Scientist: The target is the bacterial glutathione S-transferase YfcF: MSDLTLYVDSQYSSPWAMSVFVALREKGLPFEQVPVDLDKGEQRDMPSLTHRVPTLVHGNFSLTESTAITEYLETEFPEPALYPKTSEARARARQIQSWIRSDLLVLRQERSTIVVFYEPNPTPLSAEAQAAAQKLFDVAERLLAHGGEHVFAEWTLVDLDLTIMLNRLLLNGDAVPPRLVEYACKQWSRPSVQEWVNQPRPAL

The starting antibody Fv, numbered sequentially along each chain, is: VH: EVQLVESGGGLVQPGGSLRLSCAASGFTLGDYNMHWVRQATGKGLEWVSGIYNDVYRLYPDSVKGRFTISRENAKNSLYLQMNSLRAGDTAVYYCAREIFIREKLSTAMDVWGQGTTVTVSS VL: DIQMTQSPSTLSASVGDRVTITCRASQSVSDYLAWYQQKPGKAPKLLIYKASNLQSGVPSRFSGSGSGTEFTLTISSLQPDDFATYYCKQEYAPKTFGQGTKVEIK

Structure prediction before any mutation:
Amino acid sequence: MSDLTLYVDSQYSSPWAMSVFVALREKGLPFEQVPVDLDKGEQRDMPSLTHRVPTLVHGNFSLTESTAITEYLETEFPEPALYPKTSEARARARQIQSWIRSDLLVLRQERSTIVVFYEPNPTPLSAEAQAAAQKLFDVAERLLAHGGEHVFAEWTLVDLDLTIMLNRLLLNGDAVPPRLVEYACKQWSRPSVQEWVNQPRPAL
Amino acid sequence: EVQLVESGGGLVQPGGSLRLSCAASGFTLGDYNMHWVRQATGKGLEWVSGIYNDVYRLYPDSVKGRFTISRENAKNSLYLQMNSLRAGDTAVYYCAREIFIREKLSTAMDVWGQGTTVTVSS
Amino acid sequence: DIQMTQSPSTLSASVGDRVTITCRASQSVSDYLAWYQQKPGKAPKLLIYKASNLQSGVPSRFSGSGSGTEFTLTISSLQPDDFATYYCKQEYAPKTFGQGTKVEIK
């Protein structure tokens, strides 16, 4: 019996809940998934410090913030690794995860994850969102300039987080550089990713 | 009843082209990830293509650039366009549906067609 | 690409025997491994998904175990219907199958 519980949004559209779900699946950890209706305020009833999804519960311990959770999982269940092993590479991985969560707000607003998991948004991007998208492309292409399949030598959660961000544009039909289309396609096909993607969702 | 039925196999010369079809019944094909898997006579199974949505299509290196997976949701059908065919492409070609199994939050190829035979020979 | 190696390639057994088939991956596939049964002239049939989960309608004498790089399919008491070829498949792209294990009547 698993003593891990993951609270997620009931639409299965939070990229941060997705990041933790994929981490648990990649580590092969059994867990109970509990959907929470954010529109009805059900997050207030969660056993969590900040009442946000994702929330992980492990025995009597609860933890919020997706990167705090995935770092906790890496410490408690170190194999298979989801972060690079060397100090500098792991620091870069954390930098990228933090950057994706803190920057590009206008892009994230105009291309919400409803685009990724439900339906396209026909509204054209504002000039500000187009500039944010170009910044995303420039950073992603720089990170992949070494020509490999992943940002680092092996797959990490950075590949997931970066791909979800790219899919806000790609799955909307917005123009995305061909190298990044190829990258996102490979990453999205990952079986742990598809387990989240294929969950049935309530109608909008 | 959920069914997949392949068609379009036949004899073709090296360098030729052939288009396989897979008709789905009992479910809406466009709602699922779909795959092509082939098997040469007396040999094992080889995955040769997958379509994850109308945007993402994947291929192994052995067929990339020569094979194209597509679907036509109005006809509830999956296709495999095969160009520049080689003797090594001779096989039975199966289409398969990938489903989501909610109780285990897992995916699997649960339904396969009967296969259609492609022979590439002079 | 992830290579999947099955052993043995061929196995002779009698009805009632316990049969064990192994599958080794060239790198970790976590638990993203499925097992299929195929009879001559037929399409493969899903037996086990995600290493250890029994597909609906598959007899309970079939079981799967393993994670990472080593996996096992077990038939606890072989029945006449179980003489077939068995394949493992890993789910990362490109998806790859083991070369197969033929289970024959002794």
């Amino acid at each position: 019996m698993s003593d891990l519980t993951l609270y997620v949004d009931s639409q299965y559209s939070s990229p941060w809940a997705m990041s933790v779900f994929v981490a648990l699946r990649e580590k092969g950890l059994p867990f109970e998934q509990v959907p929470v209706d954010l529109d009805k305020g059900e997050q207030r009833d969660m056993p969590s410090l900040t009442h946000r999804v994702p929330t992980l519960v492990h025995g009597n311990f609860s933890l919020t913030e997706s990167t705090a959770i995935t770092e906790y999982l890496e410490t408690e269940f170190p194999e298979p690794a989801l972060y690079p092993k060397t100090s500098e590479a792991r620091a870069r991985a954390r930098q990228i995860q933090s950057w994706i969560r803190s920057d590009l707000l206008v892009l994230r607003q105009e291309r919400s994850t409803i685009v990724v998991f439900y339906e396209p948004n026909p509204t054209p991007l504002s000039a500000e969102a187009q500039a944010a998208a170009q910044k995303l492309f420039d950073v992603a292409e720089r990170l992949l300039a070494h020509g490999g399949e992943h940002v680092f030598a092996e797959w990490t959660l950075v590949d997931l987080d970066l791909t979800i961000m790219l899919n806000r544009l790609l799955l909307n039909g917005d123009a995305v550089p061909p190298r990044l289309v190829e990258y996102a396609c490979k990453q999205w096909s990952r079986p742990s990713v598809q387990e989240w993607v294929n969950q049935p969702r309530p109608a909008l | 009843e959920v069914q997949l039925v392949e068609s379009g196999g036949g004899l073709v010369q090296p360098g030729g082209s052939l288009r396989l079809s897979c008709a789905a019944s009992g479910f809406t094909l466009g709602d699922y990830n779909m795959h092509w898997v082939r098997q040469a006579t007396g040999k094992g199974l080889e995955w040769v293509s997958g379509i994850y949505n109308d945007v993402y299509r994947l291929y192994p290196d052995s067929v990339k650039g020569r094979f194209t997976i597509s679907r036509e949701n109005a006809k509830n059908s999956l296709y495999l366009q095969m160009n520049s065919l080689r003797a090594g492409d001779t096989a039975v070609y199966y289409c398969a549906r990938e489903i989501f199994i909610r109780e285990k939050l897992s995916t699997a190829m649960d339904v396969w067609g009967q296969g259609t035979t492609v022979t590439v020979s002079s | 690409d992830i290579q999947m190696t099955q052993s043995p390639s061929t196995l002779s057994a009698s009805v009632g025997d316990r049969v064990t088939i192994t599958c080794r991956a060239s790198q970790s596939v976590s638990d993203y491994l499925a097992w299929y049964q195929q009879k001559p002239g037929k399409a493969p049939k899903l037996l086990i998904y995600k290493a250890s989960n029994l597909q609906s309608g598959v007899p309970s004498r079939f079981s799967g175990s393993g994670s990472g790089t080593e996996f096992t399919l077990t038939i606890s008491s072989l029945q006449p219907d179980d003489f077939a070829t068995y394949y493992c498949k890993q789910e990362y792209a490109p998806k790859t199958f083991g070369q197969g294990t033929k289970v024959e009547i002794k």

Colleague: All structures and binding effects here are computed by a model, not measured.

Scientist: What about light-chain Asp31 to Gln with Glu91 to Phe? Asp31, in CDR-L1, grazes target Arg25 and Gly28, while Glu91, in CDR-L3, rests on target Pro191.

Colleague: Predicted affinity is lower. The antibody docks differently, with Phe91 on target Pro178 and Gln31 finding no steady partner. Phenylalanine may be too bulky beside Pro191, but neither substitution is isolated.

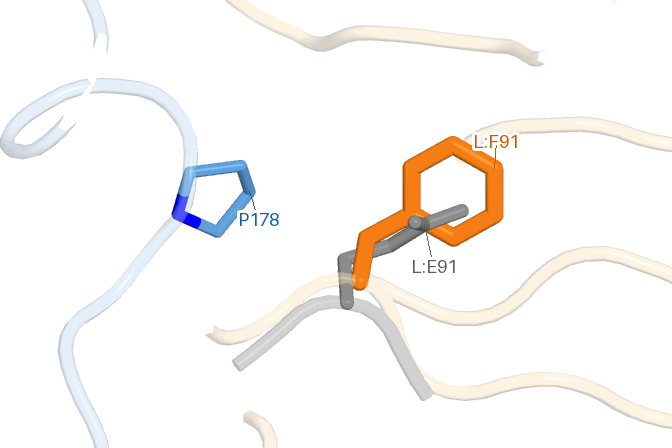
Light-chain Glu91 to Phe near target Pro178, with the old binder laid onto the new pose (old side chain gray, new orange, target residues blue). Only one of the repeated predictions is pictured each time, with dashes for its possible hydrogen bonds; a bond that most other predictions lack is treated as absent in the text.

Scientist: And heavy-chain Phe100 to Tyr with light-chain Ala93 to Leu? Phe100, in CDR-H3, covers target Glu195, Asn198, Gln199 and Pro200; Ala93, in CDR-L3, touches target Lys186.

Colleague: Predicted affinity is much lower. Tyr100 loses Glu195, and Leu93 trades Lys186 for target Ser189. Heavy-chain Lys104 and Leu105 also lose their backbone hydrogen bonds to target Arg25, which probably outweighs a new salt bridge elsewhere.

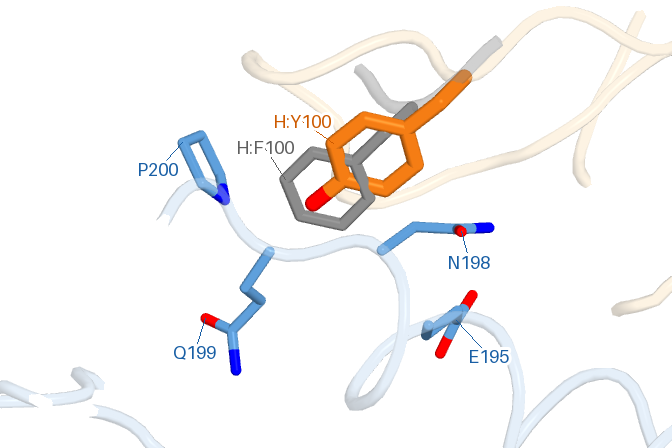
Heavy-chain Phe100 to Tyr, with target Glu195 and Asn198 through Pro200.

Scientist: Suppose we change heavy-chain Leu58 to Phe and Thr107 to Tyr? Leu58, in CDR-H2, lies against target Cys185 and Ser189; Thr107, in CDR-H3, brushes target Glu195 and Asn198.

Colleague: That gives far lower predicted affinity. In a different pose, Phe58 meets target Leu170 and Val181, and Tyr107 meets Pro178, Arg179 and Glu182. The original arrangement may lack room for the added rings.

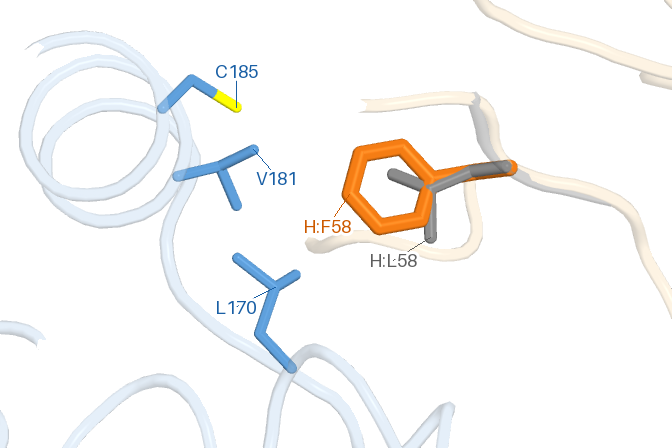
Heavy-chain Leu58 to Phe near target Leu170, Val181 and Cys185, with the old binder laid onto the new pose.

Scientist: How about heavy-chain Ile99 to Gly with light-chain Ala93 to Met? Ile99, in CDR-H3, has no steady target contact, and Ala93 touches Lys186.

Colleague: Predicted affinity is higher, so this becomes the incumbent. Met93 spans target Lys186 and Ser189, plausibly because its flexible side chain follows the helix surface. Gly99 makes no lasting contact but may let its loop resettle, so either could be responsible. Light-chain Ser30 and Asp31 gain bonds to target Arg25, while heavy-chain Phe100 retains only Asn198.

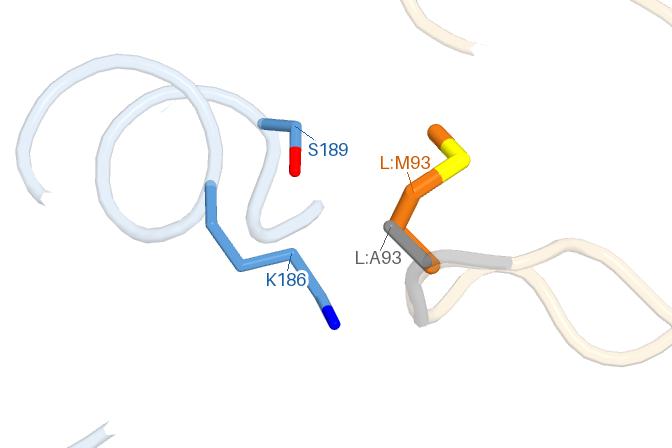
Light-chain Ala93 to Met, with target Lys186 and Ser189.

Scientist: From there, heavy-chain Phe100 to Tyr with light-chain Tyr32 to Met? Phe100 touches Asn198. Tyr32, in CDR-L1, hydrogen-bonds to target Arg25 and Glu195 and lies over Pro191 and Ser192.

Colleague: The pair has lower predicted affinity. Tyr100 has no steady partner. Met32 keeps much of the packing but, lacking a hydroxyl, neither hydrogen bond. Light-chain Lys50 also loses its salt bridge to Glu195, so weaker polar anchoring is a plausible cause.

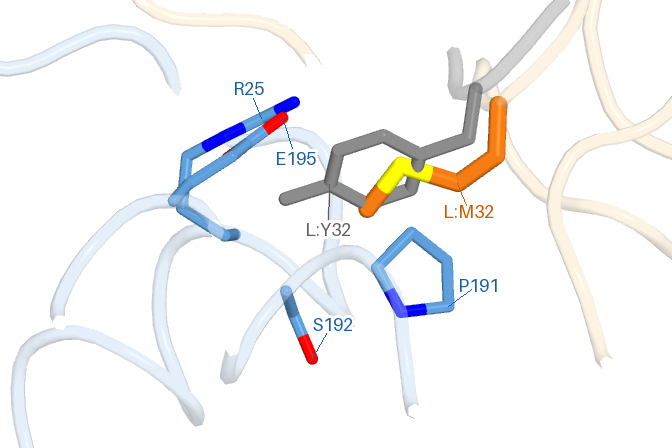
Light-chain Tyr32 to Met, with target Arg25, Pro191, Ser192 and Glu195.

Scientist: What of heavy-chain Val55 to Leu with light-chain Glu91 to Tyr? Val55, in CDR-H2, touches target Leu171, and Glu91 touches Pro191.

Colleague: Predicted affinity ends up much lower. Both keep their partners, but light-chain Ser30 and Asp31 release Arg25 as other contacts form. The extra bulk may nudge the loops, though the contacts don't explain so large a drop.

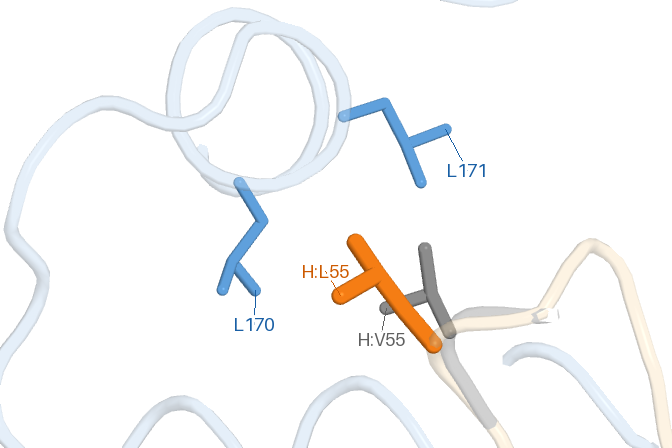
Heavy-chain Val55 to Leu, with target Leu170 and Leu171.

Scientist: And heavy-chain Asn53 to Gly with light-chain Met93 to Leu? Asn53, in CDR-H2, skims target Leu171 and Trp188; Met93 spans Lys186 and Ser189.

Colleague: Lower predicted affinity follows. Gly53 has no steady contact, and leucine at 93 again reaches only Ser189. Its branched shape may suit Lys186 poorly.

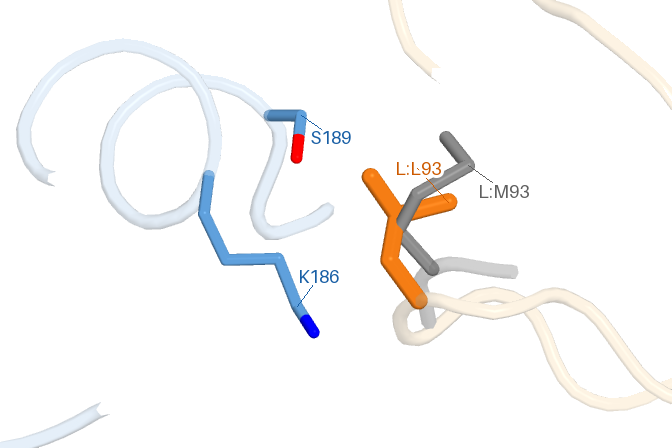
Light-chain Met93 to Leu, with target Lys186 and Ser189.

Scientist: What happens with heavy-chain Tyr56 to Arg and light-chain Tyr32 to Trp? Tyr56, in CDR-H2, hydrogen-bonds to target Asn167 and nestles among Leu170, Leu171, Ala184, Cys185 and Trp188. Tyr32 bridges Arg25 and Glu195.

Colleague: Predicted affinity is far lower, and the antibody cannot be placed reliably. I would suspect a charge entering that hydrophobic patch, or tryptophan's bulk, but no contacts can be trusted.

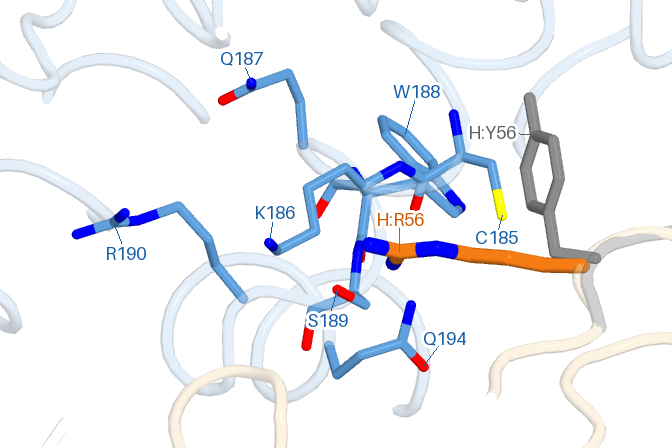
Heavy-chain Tyr56 to Arg, laid onto the earlier pose, with target Cys185 through Arg190 and Gln194.

Scientist: How does heavy-chain Asn33 to Phe fare with light-chain Tyr92 to Phe? Asn33, in CDR-H1, hydrogen-bonds to target Gln194. Tyr92, in CDR-L3, hydrogen-bonds to target Glu26 and leans on Arg190 and Pro191.

Colleague: It is lower in predicted affinity. The antibody relocates, putting Phe33 on target Glu182 and Phe92 on Ala175, Val176 and Pro177. Phenylalanine can supply neither hydrogen bond, which may undermine the original pose.

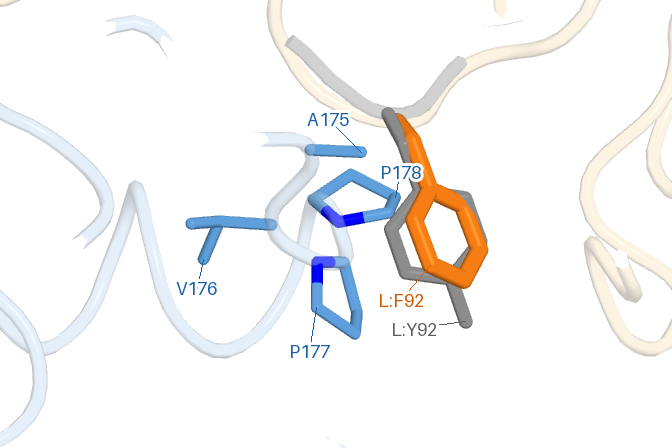
Light-chain Tyr92 to Phe near target Ala175 through Pro178, with the old binder laid onto the new pose.

Scientist: And heavy-chain Phe100 to Tyr with light-chain Ser30 to Gly? Phe100 touches Asn198, and Ser30, in CDR-L1, hydrogen-bonds to target Arg25's backbone.

Colleague: Predicted affinity is about unchanged, and the incumbent stays. Tyr100 moves to Pro200, and Gly30 loses the bond. That suggests the bond is dispensable and that Tyr100 alone doesn't explain the earlier drops.

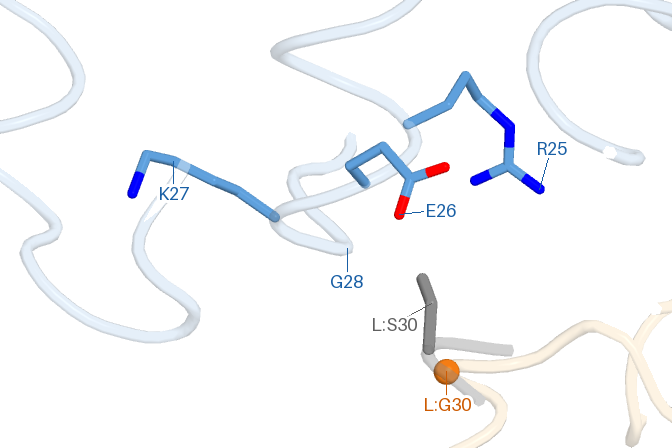
Light-chain Ser30 to Gly, with target Arg25 through Gly28.

Scientist: What about heavy-chain Tyr56 to Pro with light-chain Tyr32 to Gly? One tyrosine fills the Trp188 patch; the other bridges Arg25 and Glu195.

Colleague: There is little change in predicted affinity, so the incumbent remains. The pose differs, with Pro56 on target Leu171, Cys185 and Trp188, and Gly32 lacking steady contact. Nonpolar proline may suit that patch, but the contacts don't explain how losing both tyrosines is tolerated.

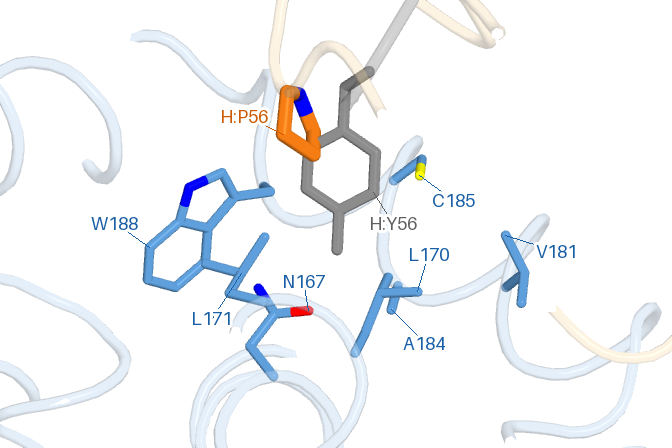
Heavy-chain Tyr56 to Pro, with target Asn167, Leu171, Cys185, Trp188 and neighbors.

Scientist: Suppose we take heavy-chain Leu58 to Ser and light-chain Tyr92 to Gly? Leu58 covers Cys185 and Ser189; Tyr92 holds Glu26, Arg190 and Pro191.

Colleague: Much lower predicted affinity results. Ser58 has no steady partner, and Gly92 only grazes Pro191. Shrinking both probably leaves gaps at two well-packed spots.

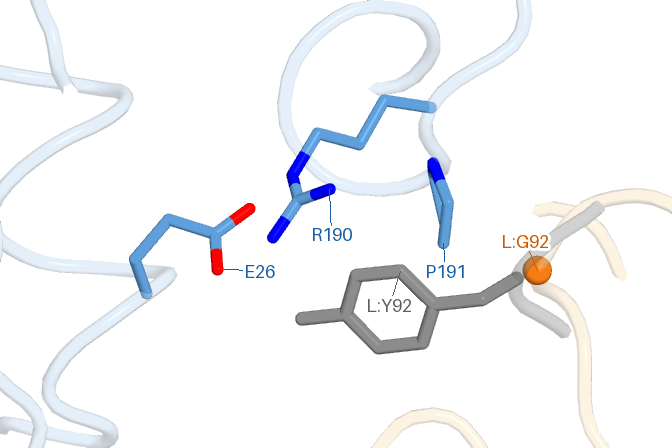
Light-chain Tyr92 to Gly, with target Glu26, Arg190 and Pro191.

Scientist: And heavy-chain Arg102 to Trp with light-chain Tyr92 to Arg? Arg102, in CDR-H3, has no steady contact, while Tyr92 bonds to Glu26 beside Arg190.

Colleague: Here predicted affinity is lower. Trp102 gains target Pro200, but Arg92, though still on Pro191, loses Glu26 and sits near target Arg190, where like charges probably repel.

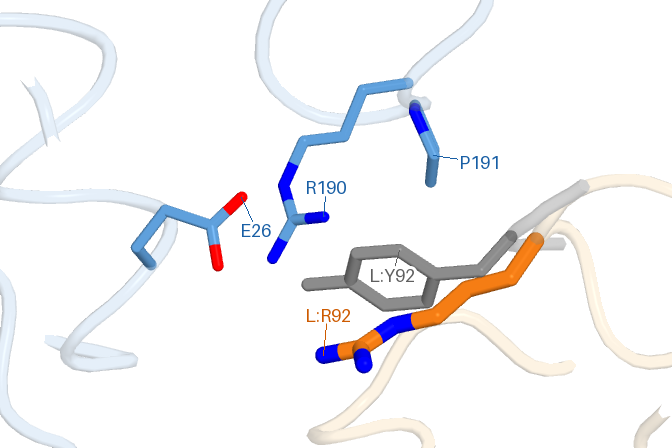
Light-chain Tyr92 to Arg, with target Glu26, Arg190 and Pro191.

Scientist: How about light-chain Asp31 to Glu with Tyr92 to Thr? Asp31 forms a salt bridge with Arg25, and Tyr92 bonds to Glu26.

Colleague: Those substitutions leave predicted affinity lower. Glu31 keeps the charge but loses the bridge, and light-chain Ser30 and Tyr32 release Arg25 too. Thr92 touches only Pro191, its hydroxyl probably falling short of Glu26.

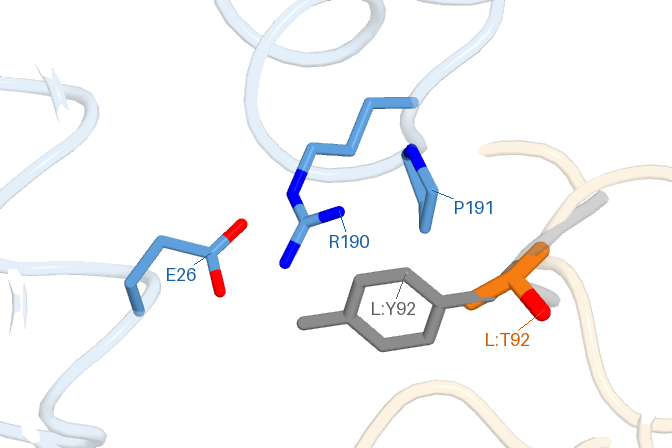
Light-chain Tyr92 to Thr, with target Glu26, Arg190 and Pro191.

Scientist: What of heavy-chain Glu98 to Tyr with light-chain Ser30 to Ile? Glu98, in CDR-H3, brushes target Gln194 and Asn198; Ser30 bonds to Arg25's backbone.

Colleague: Predicted affinity is higher, making this the incumbent. Ile30 rests against target Glu26, and heavy-chain Phe100 regains Gln199 and Pro200. Tyr98 has no steady contact, so any effect is probably indirect. Better packing may explain the gain, but the substitutions' shares are unknown.

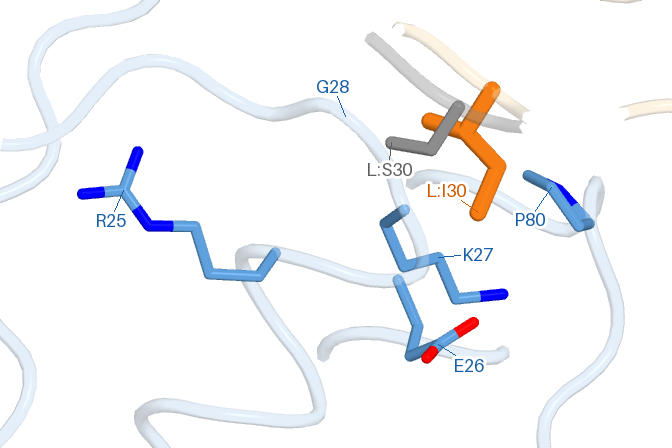
Light-chain Ser30 to Ile, with target Arg25 through Gly28 and Pro80.

Scientist: On that background, heavy-chain Tyr56 to Thr with Ser106 to Arg? Tyr56 fills its patch and bonds to Asn167; Ser106, in CDR-H3, skims target Glu195.

Colleague: Predicted affinity is much lower. The pose shifts, Thr56 touches only Cys185, Arg106 finds no steady partner, and heavy-chain Phe100 loses Gln199 and Pro200. Threonine may be too polar to cover the patch as the similarly small proline partly does.

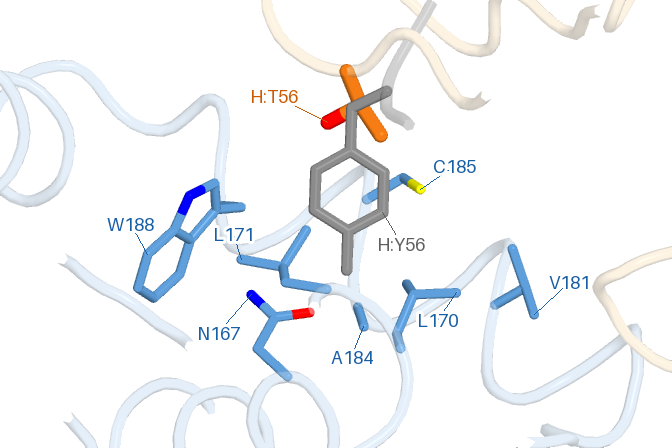
Heavy-chain Tyr56 to Thr, with target Asn167, Leu171, Cys185, Trp188 and neighbors.

Scientist: And heavy-chain Asn53 to Met with light-chain Tyr32 to Glu? Asn53 skims Leu171 and Trp188; Tyr32 covers Pro191 and Ser192 and bonds to Glu195.

Colleague: That design has far lower predicted affinity. It docks differently, with Met53 on target Cys185 and Glu32 on Pro178. In the original pose, Glu32 would face target Glu195, a likely repulsion.

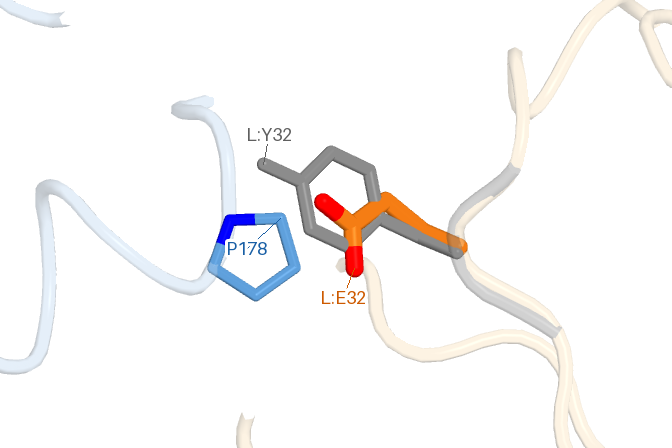
Light-chain Tyr32 to Glu near target Pro178, with the old binder laid onto the new pose.

Scientist: Which design is best overall?

Colleague: The incumbent, carrying heavy-chain Glu98 to Tyr and Ile99 to Gly, plus light-chain Ser30 to Ile and Ala93 to Met. Its modelled interface is confident, and its predicted affinity is much higher than the starting antibody's: VH: EVQLVESGGGLVQPGGSLRLSCAASGFTLGDYNMHWVRQATGKGLEWVSGIYNDVYRLYPDSVKGRFTISRENAKNSLYLQMNSLRAGDTAVYYCARYGFIREKLSTAMDVWGQGTTVTVSS VL: DIQMTQSPSTLSASVGDRVTITCRASQSVIDYLAWYQQKPGKAPKLLIYKASNLQSGVPSRFSGSGSGTEFTLTISSLQPDDFATYYCKQEYMPKTFGQGTKVEIK

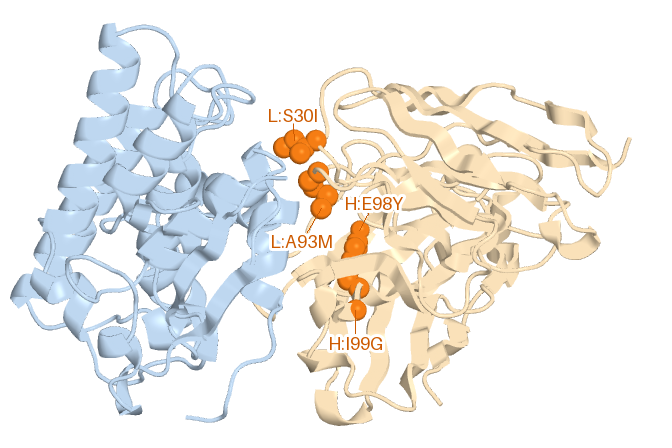
The final complex, with target pale blue, binder pale orange and changed side chains as orange spheres.

Scientist: So what does this target want?

Colleague: With the caveat that every substitution comes paired, the predictions favor tyrosines that both pack and hydrogen-bond: heavy-chain Tyr56 at target Asn167 and Trp188, light-chain Tyr32 at Glu195, and light-chain Tyr92 at Glu26. The first two can be replaced together without predicted loss, but in another pose. Polar support comes from heavy-chain Asn33 at target Gln194, light-chain Lys50 at Glu195, and the CDR-H3 backbone at Arg25.

Around these, the predictions favor fitted nonpolar side chains: heavy-chain Leu58 on target Cys185, heavy-chain Phe100 on Pro200, light-chain Ile30 on Glu26, and light-chain Met93 across Lys186 and Ser189. They disfavor aromatic bulk at heavy-chain 58 and light-chain 91, charged or small polar residues at heavy-chain 56, and like charges facing target Arg190 or Glu195.